Binding an HDIG domain-containing protein from Gemella

The target is an HDIG domain-containing protein from Gemella, or possibly one domain of it. Its site is mostly helical, mixing hydrophobic and charged side chains.

Target sequence: MEEYLTTVFELFISKGKACKRSGFSLTLLAMETAEVSPIIAEKCSDILENWRLLLADGLFDRNLPEDVCNPISEWLFTSIQGALTANRIHKDEAFLLNIKTSIKFVATSSPETLREIFSRPDEDEIIA

Starting minibinder, 82 residues: SLSPALQRRLDEAARAAGGTLPRKLPAIQVVLTANEIRELESARRYARRVGGRDDDRIARNLKAKIASLKVFKAQLERALRQ

All structures and binding outcomes here come from computation, not experiment. Each variant changes the binder and is compared with the parent, the best design so far, which is replaced only when a variant improves on it.

1. Binder loop residue S1 grazes target E49 and L53. Would S1->A be expected to raise or lower binding? Neither; it likely leaves binding unchanged. A1 still brushes target L53, and the position seems too peripheral for the hydroxyl to matter.

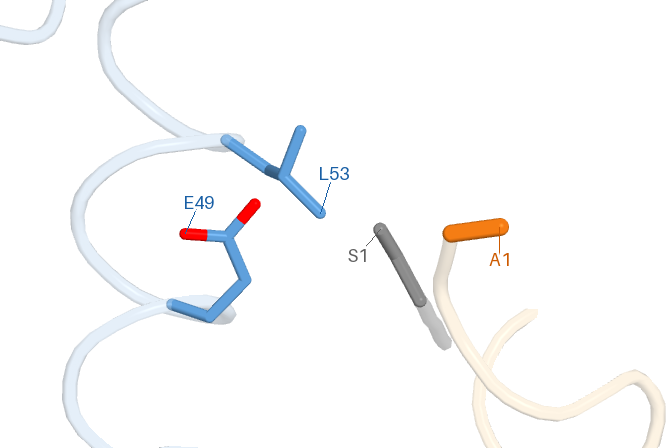
S1->A beside target E49 and L53, with the old side chain gray, the new one orange and target residues blue. The close-ups each come from a single predicted structure, whose polar contacts are dashed; the discussion ignores those that don't recur across predictions.

2. L62, in binder helix 3, rests against target L29. Is the L62->A variant predicted to be the better binder? No, it is predicted to be worse. A62 cannot be placed reliably, so lost hydrophobic packing is only a plausible explanation.

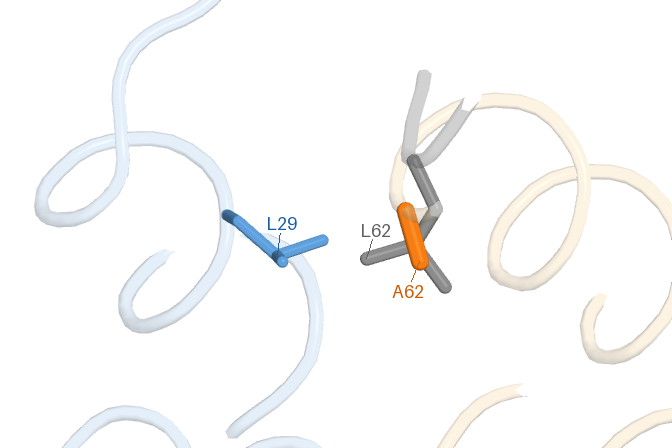
L62->A beside target L29.

3. K65, in binder helix 3, skims target S22, F24, S25 and L26. How does K65->Y compare with the parent in predicted affinity? It far outperforms the parent and replaces it. Y65 nestles among target C19, F24, S25, L26 and L29, hydrogen-bonding to the L26 backbone. Binder I58 gains contact with target V36, and binder N61 a hydrogen bond to target E32. A ring probably suits this largely nonpolar pocket better than a charged chain.

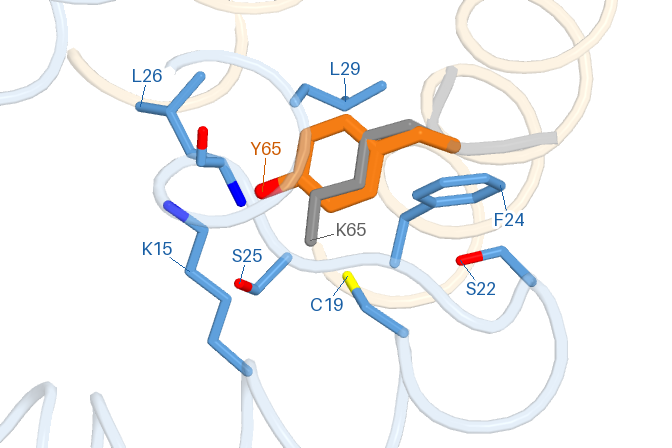
K65->Y among target C19, S22, F24, S25, L26 and L29.

4. Binder Y65 now occupies that pocket. After Y65->R, how well is the design expected to bind? Far less well than before. R65 keeps contact with target L26 but approaches target K15, and the contacts just gained by binder I58 and N61 disappear. Lost packing and like-charge repulsion probably outweigh a regained hydrogen bond from binder S42 to target K43.

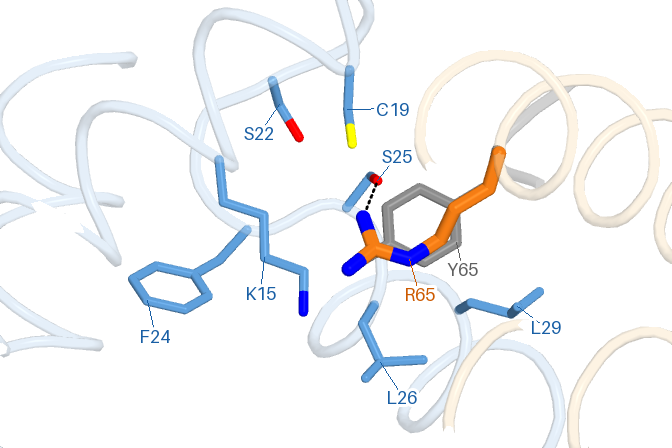
Y65->R among target K15, C19, F24, L26 and L29.

5. In binder helix 2, P26 grazes target L11, while L32 lies against target W51 and L54. How do P26->L and L32->T together alter recognition? Predicted recognition is about unchanged. Binder L26 only brushes target L11, and T32 only skims target K15 and L54. Contacts elsewhere both form and break, so gains may offset losses, but the changes cannot be judged separately.

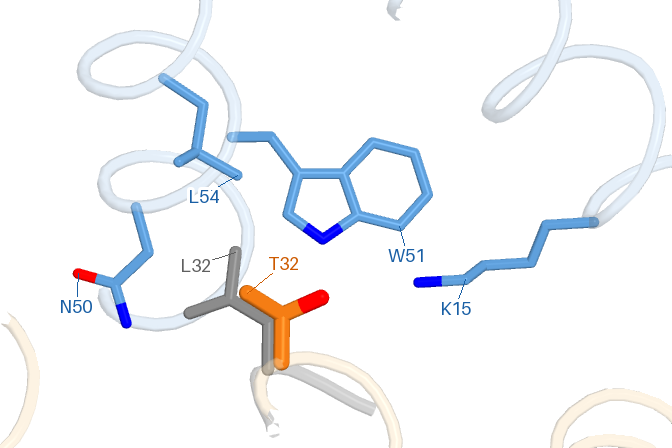
L32->T near target K15, N50, W51 and L54.

6. E39, in binder helix 2, forms a salt bridge with target K43 and contacts I47. Would E39->Y be expected to raise or lower binding? Lower it greatly, most likely. Y39 lies against target D46 and I47, and binder S42 hydrogen-bonds to target K43, but these apparently cannot replace a charge pair.

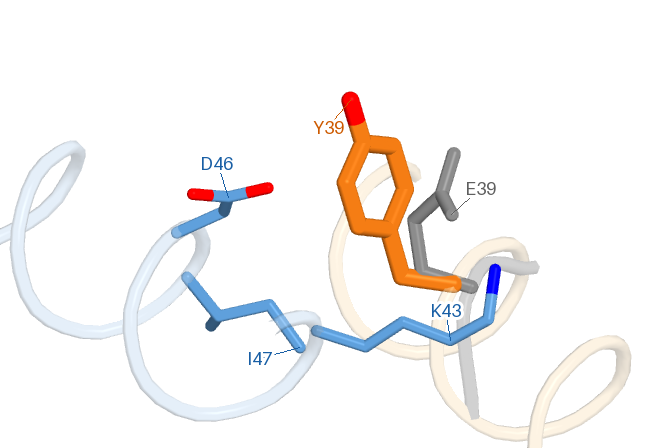
E39->Y near target K43, D46 and I47.

7. E36, in binder helix 2, pairs with target K15, contacts I47 and hydrogen-bonds to W51. Is E36->D predicted to bind better? No, far worse. D36 keeps the latter interactions but loses the salt bridge, and binder Y65 loses its hydrogen bond to target L26. Aspartate seems too short to reach the lysine.

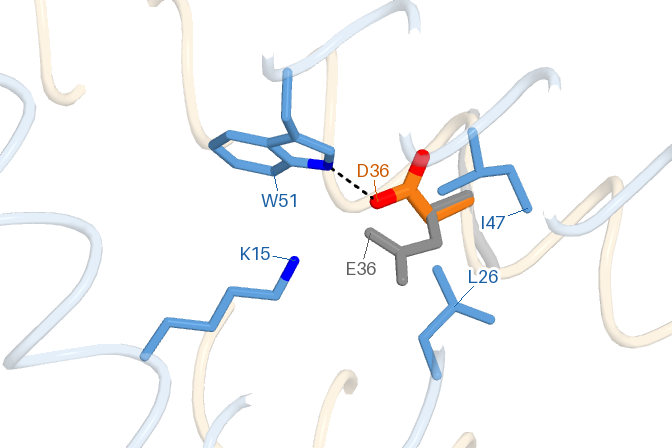
E36->D near target K15, L26, I47 and W51.

8. F72, in binder helix 3, covers target S14, K15 and A18. How does F72->T compare with the parent in predicted affinity? It falls far short. The placement of T72 is uncertain, though a small polar side chain presumably cannot cover this helix face as the ring does.

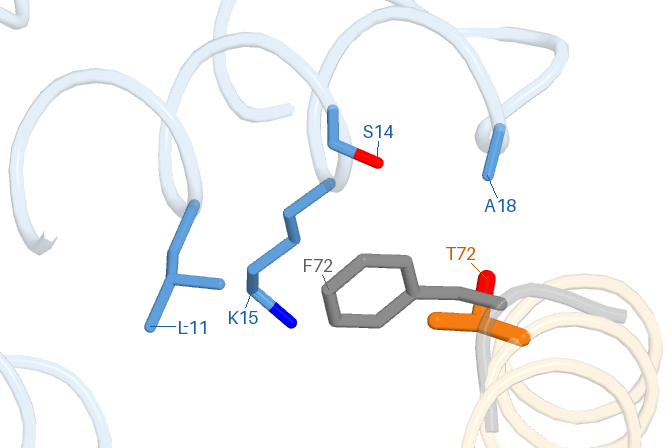
F72->T near target L11, S14, K15 and A18.

9. I58, in binder helix 3, sits against target T33 and V36. After I58->R, how well is the design expected to bind? Much less well. R58 retains only target V36. Despite some gains elsewhere, binder Q29 loses target L11, and binder L32 loses target W51 and L54. The long, charged chain may shift how the binder sits.

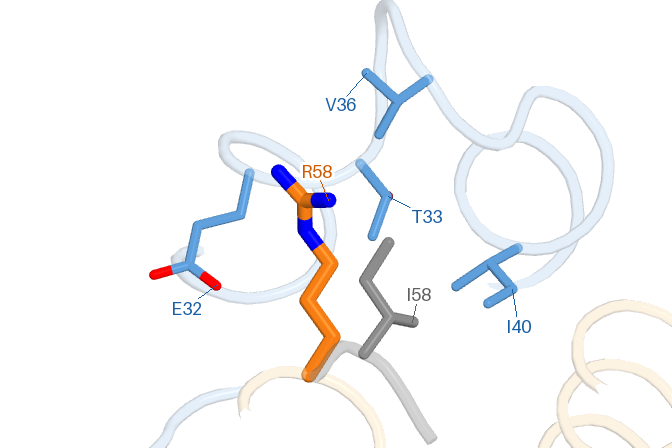
I58->R near target E32, T33, V36 and I40.

10. S42, in binder helix 2, lightly touches target K43. How does S42->G alter recognition? Modelled recognition stays about the same. G42 makes no lasting target contact, suggesting that the serine contributes little.

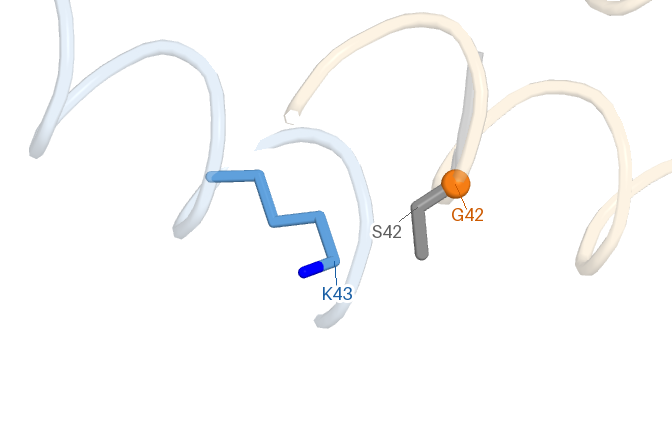
S42->G beside target K43.

11. Q29, in binder helix 2, contacts target L11 and W51, while D55, in helix 3, grazes target V36 and S37. Would Q29->F with D55->H be expected to raise or lower binding? Raise it, most likely, and both changes carry forward. F29 settles among target L11, F12, W51 and L54, while H55 grazes the same residues as before. Filling that hydrophobic patch may help, although neither change is tested alone.

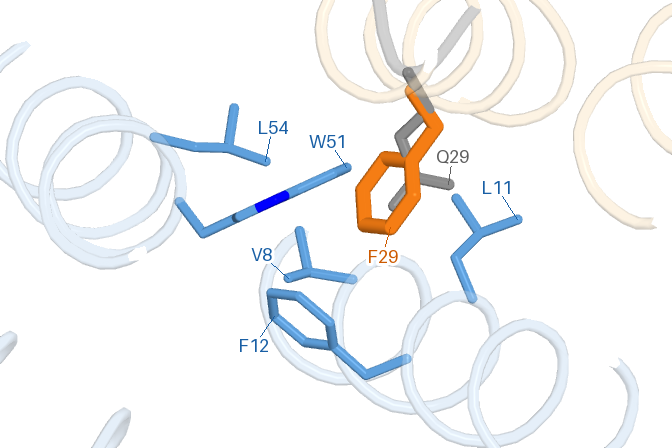
Q29->F among target V8, L11, F12, W51 and L54.

12. Binder Y65 fills its pocket and hydrogen-bonds to the target L26 backbone. Is Y65->H predicted to bind better? No, comparably. H65 keeps target C19, S25, L26 and L29, but loses F24 and the hydrogen bond. The ring appears to matter more than that bond.

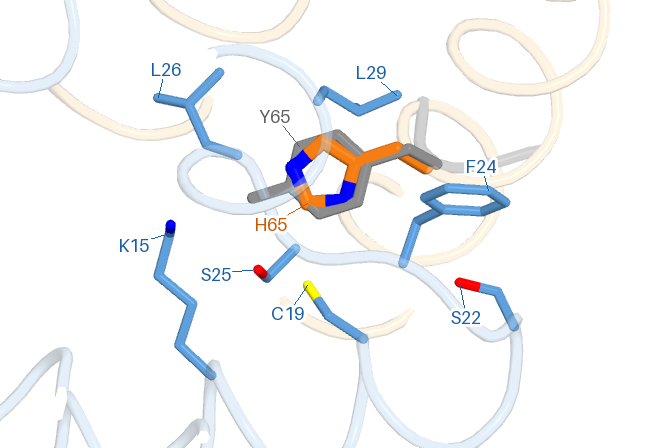
Y65->H among target C19, F24, S25, L26 and L29.

13. P26, in binder helix 2, now rests on target L11. How does P26->M compare with the parent in predicted affinity? It outperforms the parent and takes its place. M26 also contacts target L11, while binder P22 gains target T7 and binder F29 gains target V8. Flexible methionine may seat this helix better. Simply removing proline may not suffice, since P26->L brings no gain when paired with L32->T.

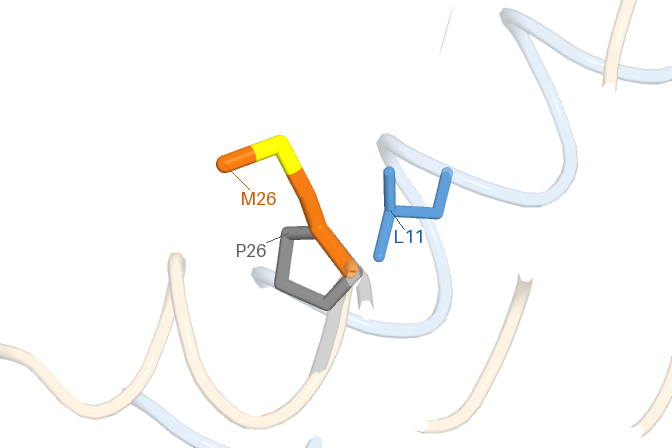
P26->M beside target L11.

14. Binder E39 pairs with target K43 and touches I47. After E39->R, how well is the design expected to bind? About as well as before. R39 keeps target I47 and forms a salt bridge with target D46 instead. Either charge seems acceptable if it finds a partner, an option neutral tyrosine lacks.

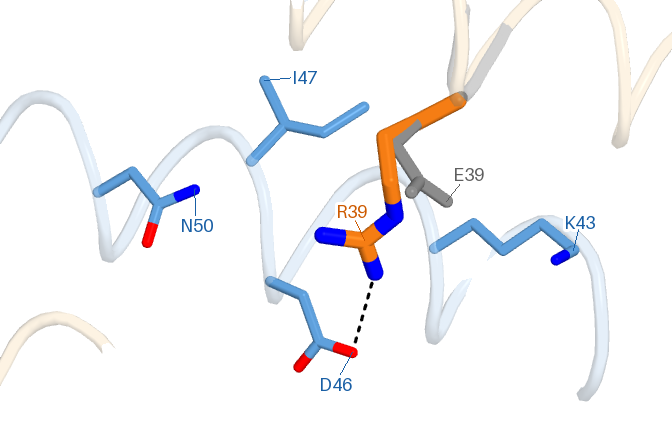
E39->R near target K43, D46, I47 and N50.

15. Binder Y65 contacts target C19, F24, S25, L26 and L29. How does Y65->W alter recognition? Predicted recognition is essentially unchanged. W65 keeps those neighbours and adds target K15 but lacks the backbone hydrogen bond, while binder L69 loses target C19. The pocket seems to accept rings of different sizes.

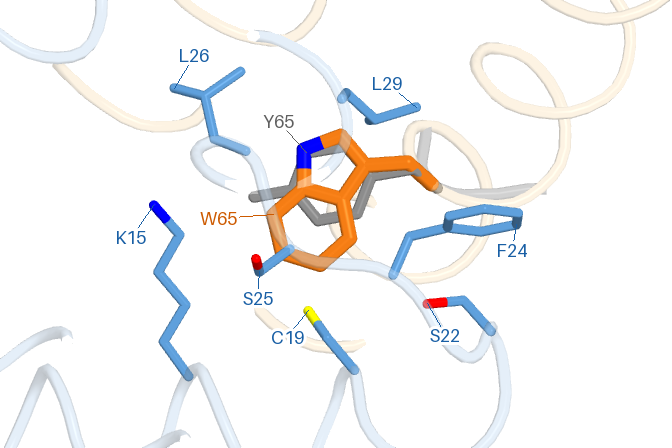
Y65->W among target K15, C19, F24, S25, L26 and L29.

16. R57, in binder helix 3, forms a salt bridge with target E32. Would R57->N be expected to raise or lower binding? Neither, most likely. N57 hydrogen-bonds to the same glutamate, apparently an adequate substitute.

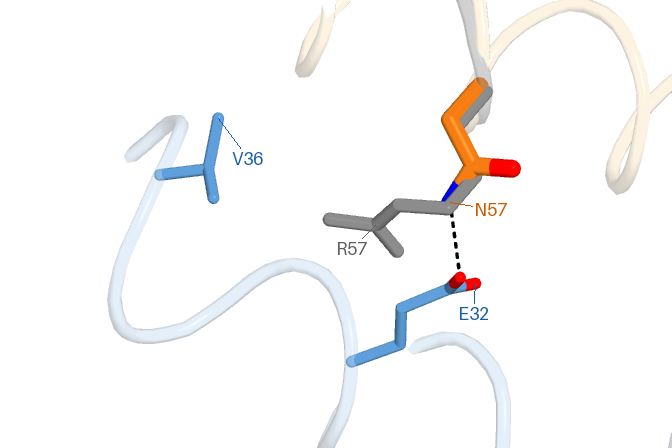
R57->N near target E32 and V36.

17. Binder F29 lies among target V8, L11, F12, W51 and L54. Is F29->R predicted to bind better? No, far worse. R29 retains only target L11 and W51, and binder P22, I28 and E39 also lose packing. This hydrophobic patch probably accommodates a charge poorly.

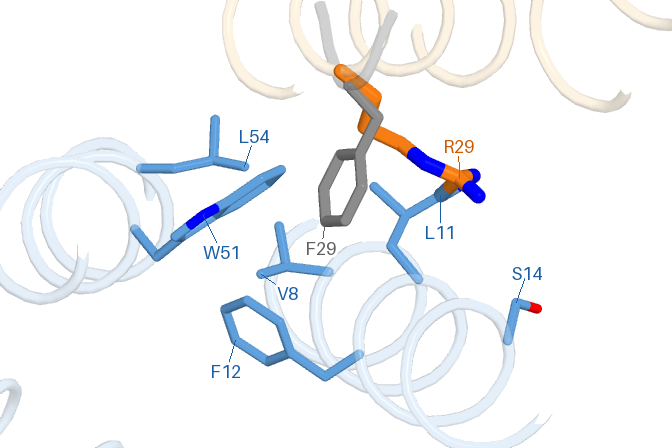
F29->R among target V8, L11, F12, W51 and L54.

18. N35, in binder helix 2, just reaches target N50. How does N35->E compare with the parent in predicted affinity? It matches the parent closely. E35 finds no consistent target partner, suggesting that the position contributes little.

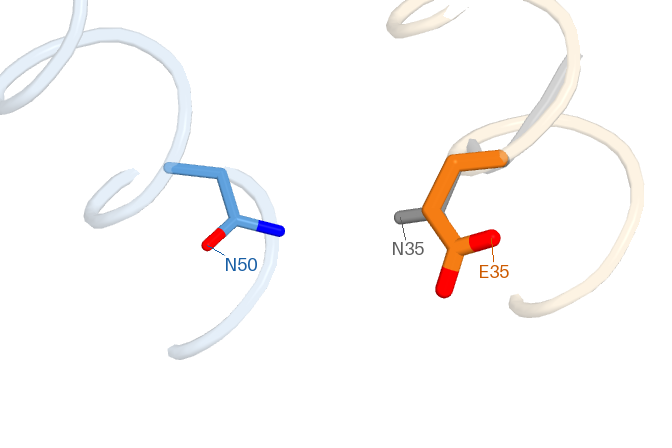
N35->E beside target N50.

The best design carries P26->M, Q29->F, D55->H and K65->Y. It is predicted to bind far better than the start, with a confidently modelled interface.

Final sequence: SLSPALQRRLDEAARAAGGTLPRKLMAIFVVLTANEIRELESARRYARRVGGRDHDRIARNLKAYIASLKVFKAQLERALRQ

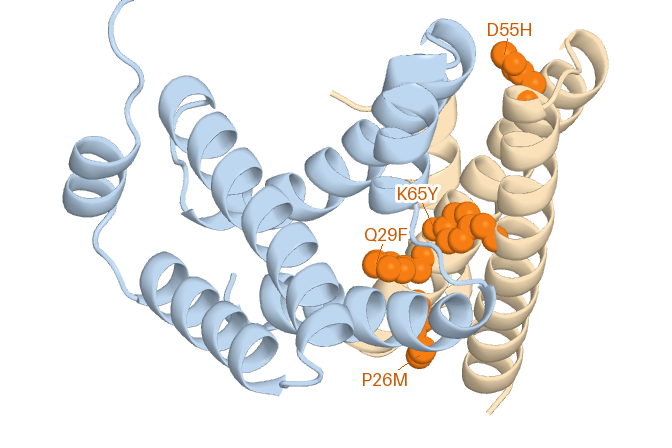
The final complex, with the target pale blue, the binder pale orange and side chains that differ from the start as orange spheres.

For this target, the predictions favor aromatic binder side chains at three places: tyrosine, histidine or tryptophan at 65, in the pocket around target C19, L26 and L29; phenylalanine at 29, against target L11, F12 and W51; and phenylalanine at 72, over target S14, K15 and A18. Hydrophobic binder residues M26, I58 and L62 support them.

They also favor glutamate at binder position 36, long enough to reach target K15, and a charge at 39 that pairs with target K43 or D46. Binder positions 1, 35, 42 and 57 tolerate the changes tried. The predictions argue against shortening the side chains at 36, 62 or 72, and against tyrosine at 39, lysine at 65, or arginine at 29, 58 or 65.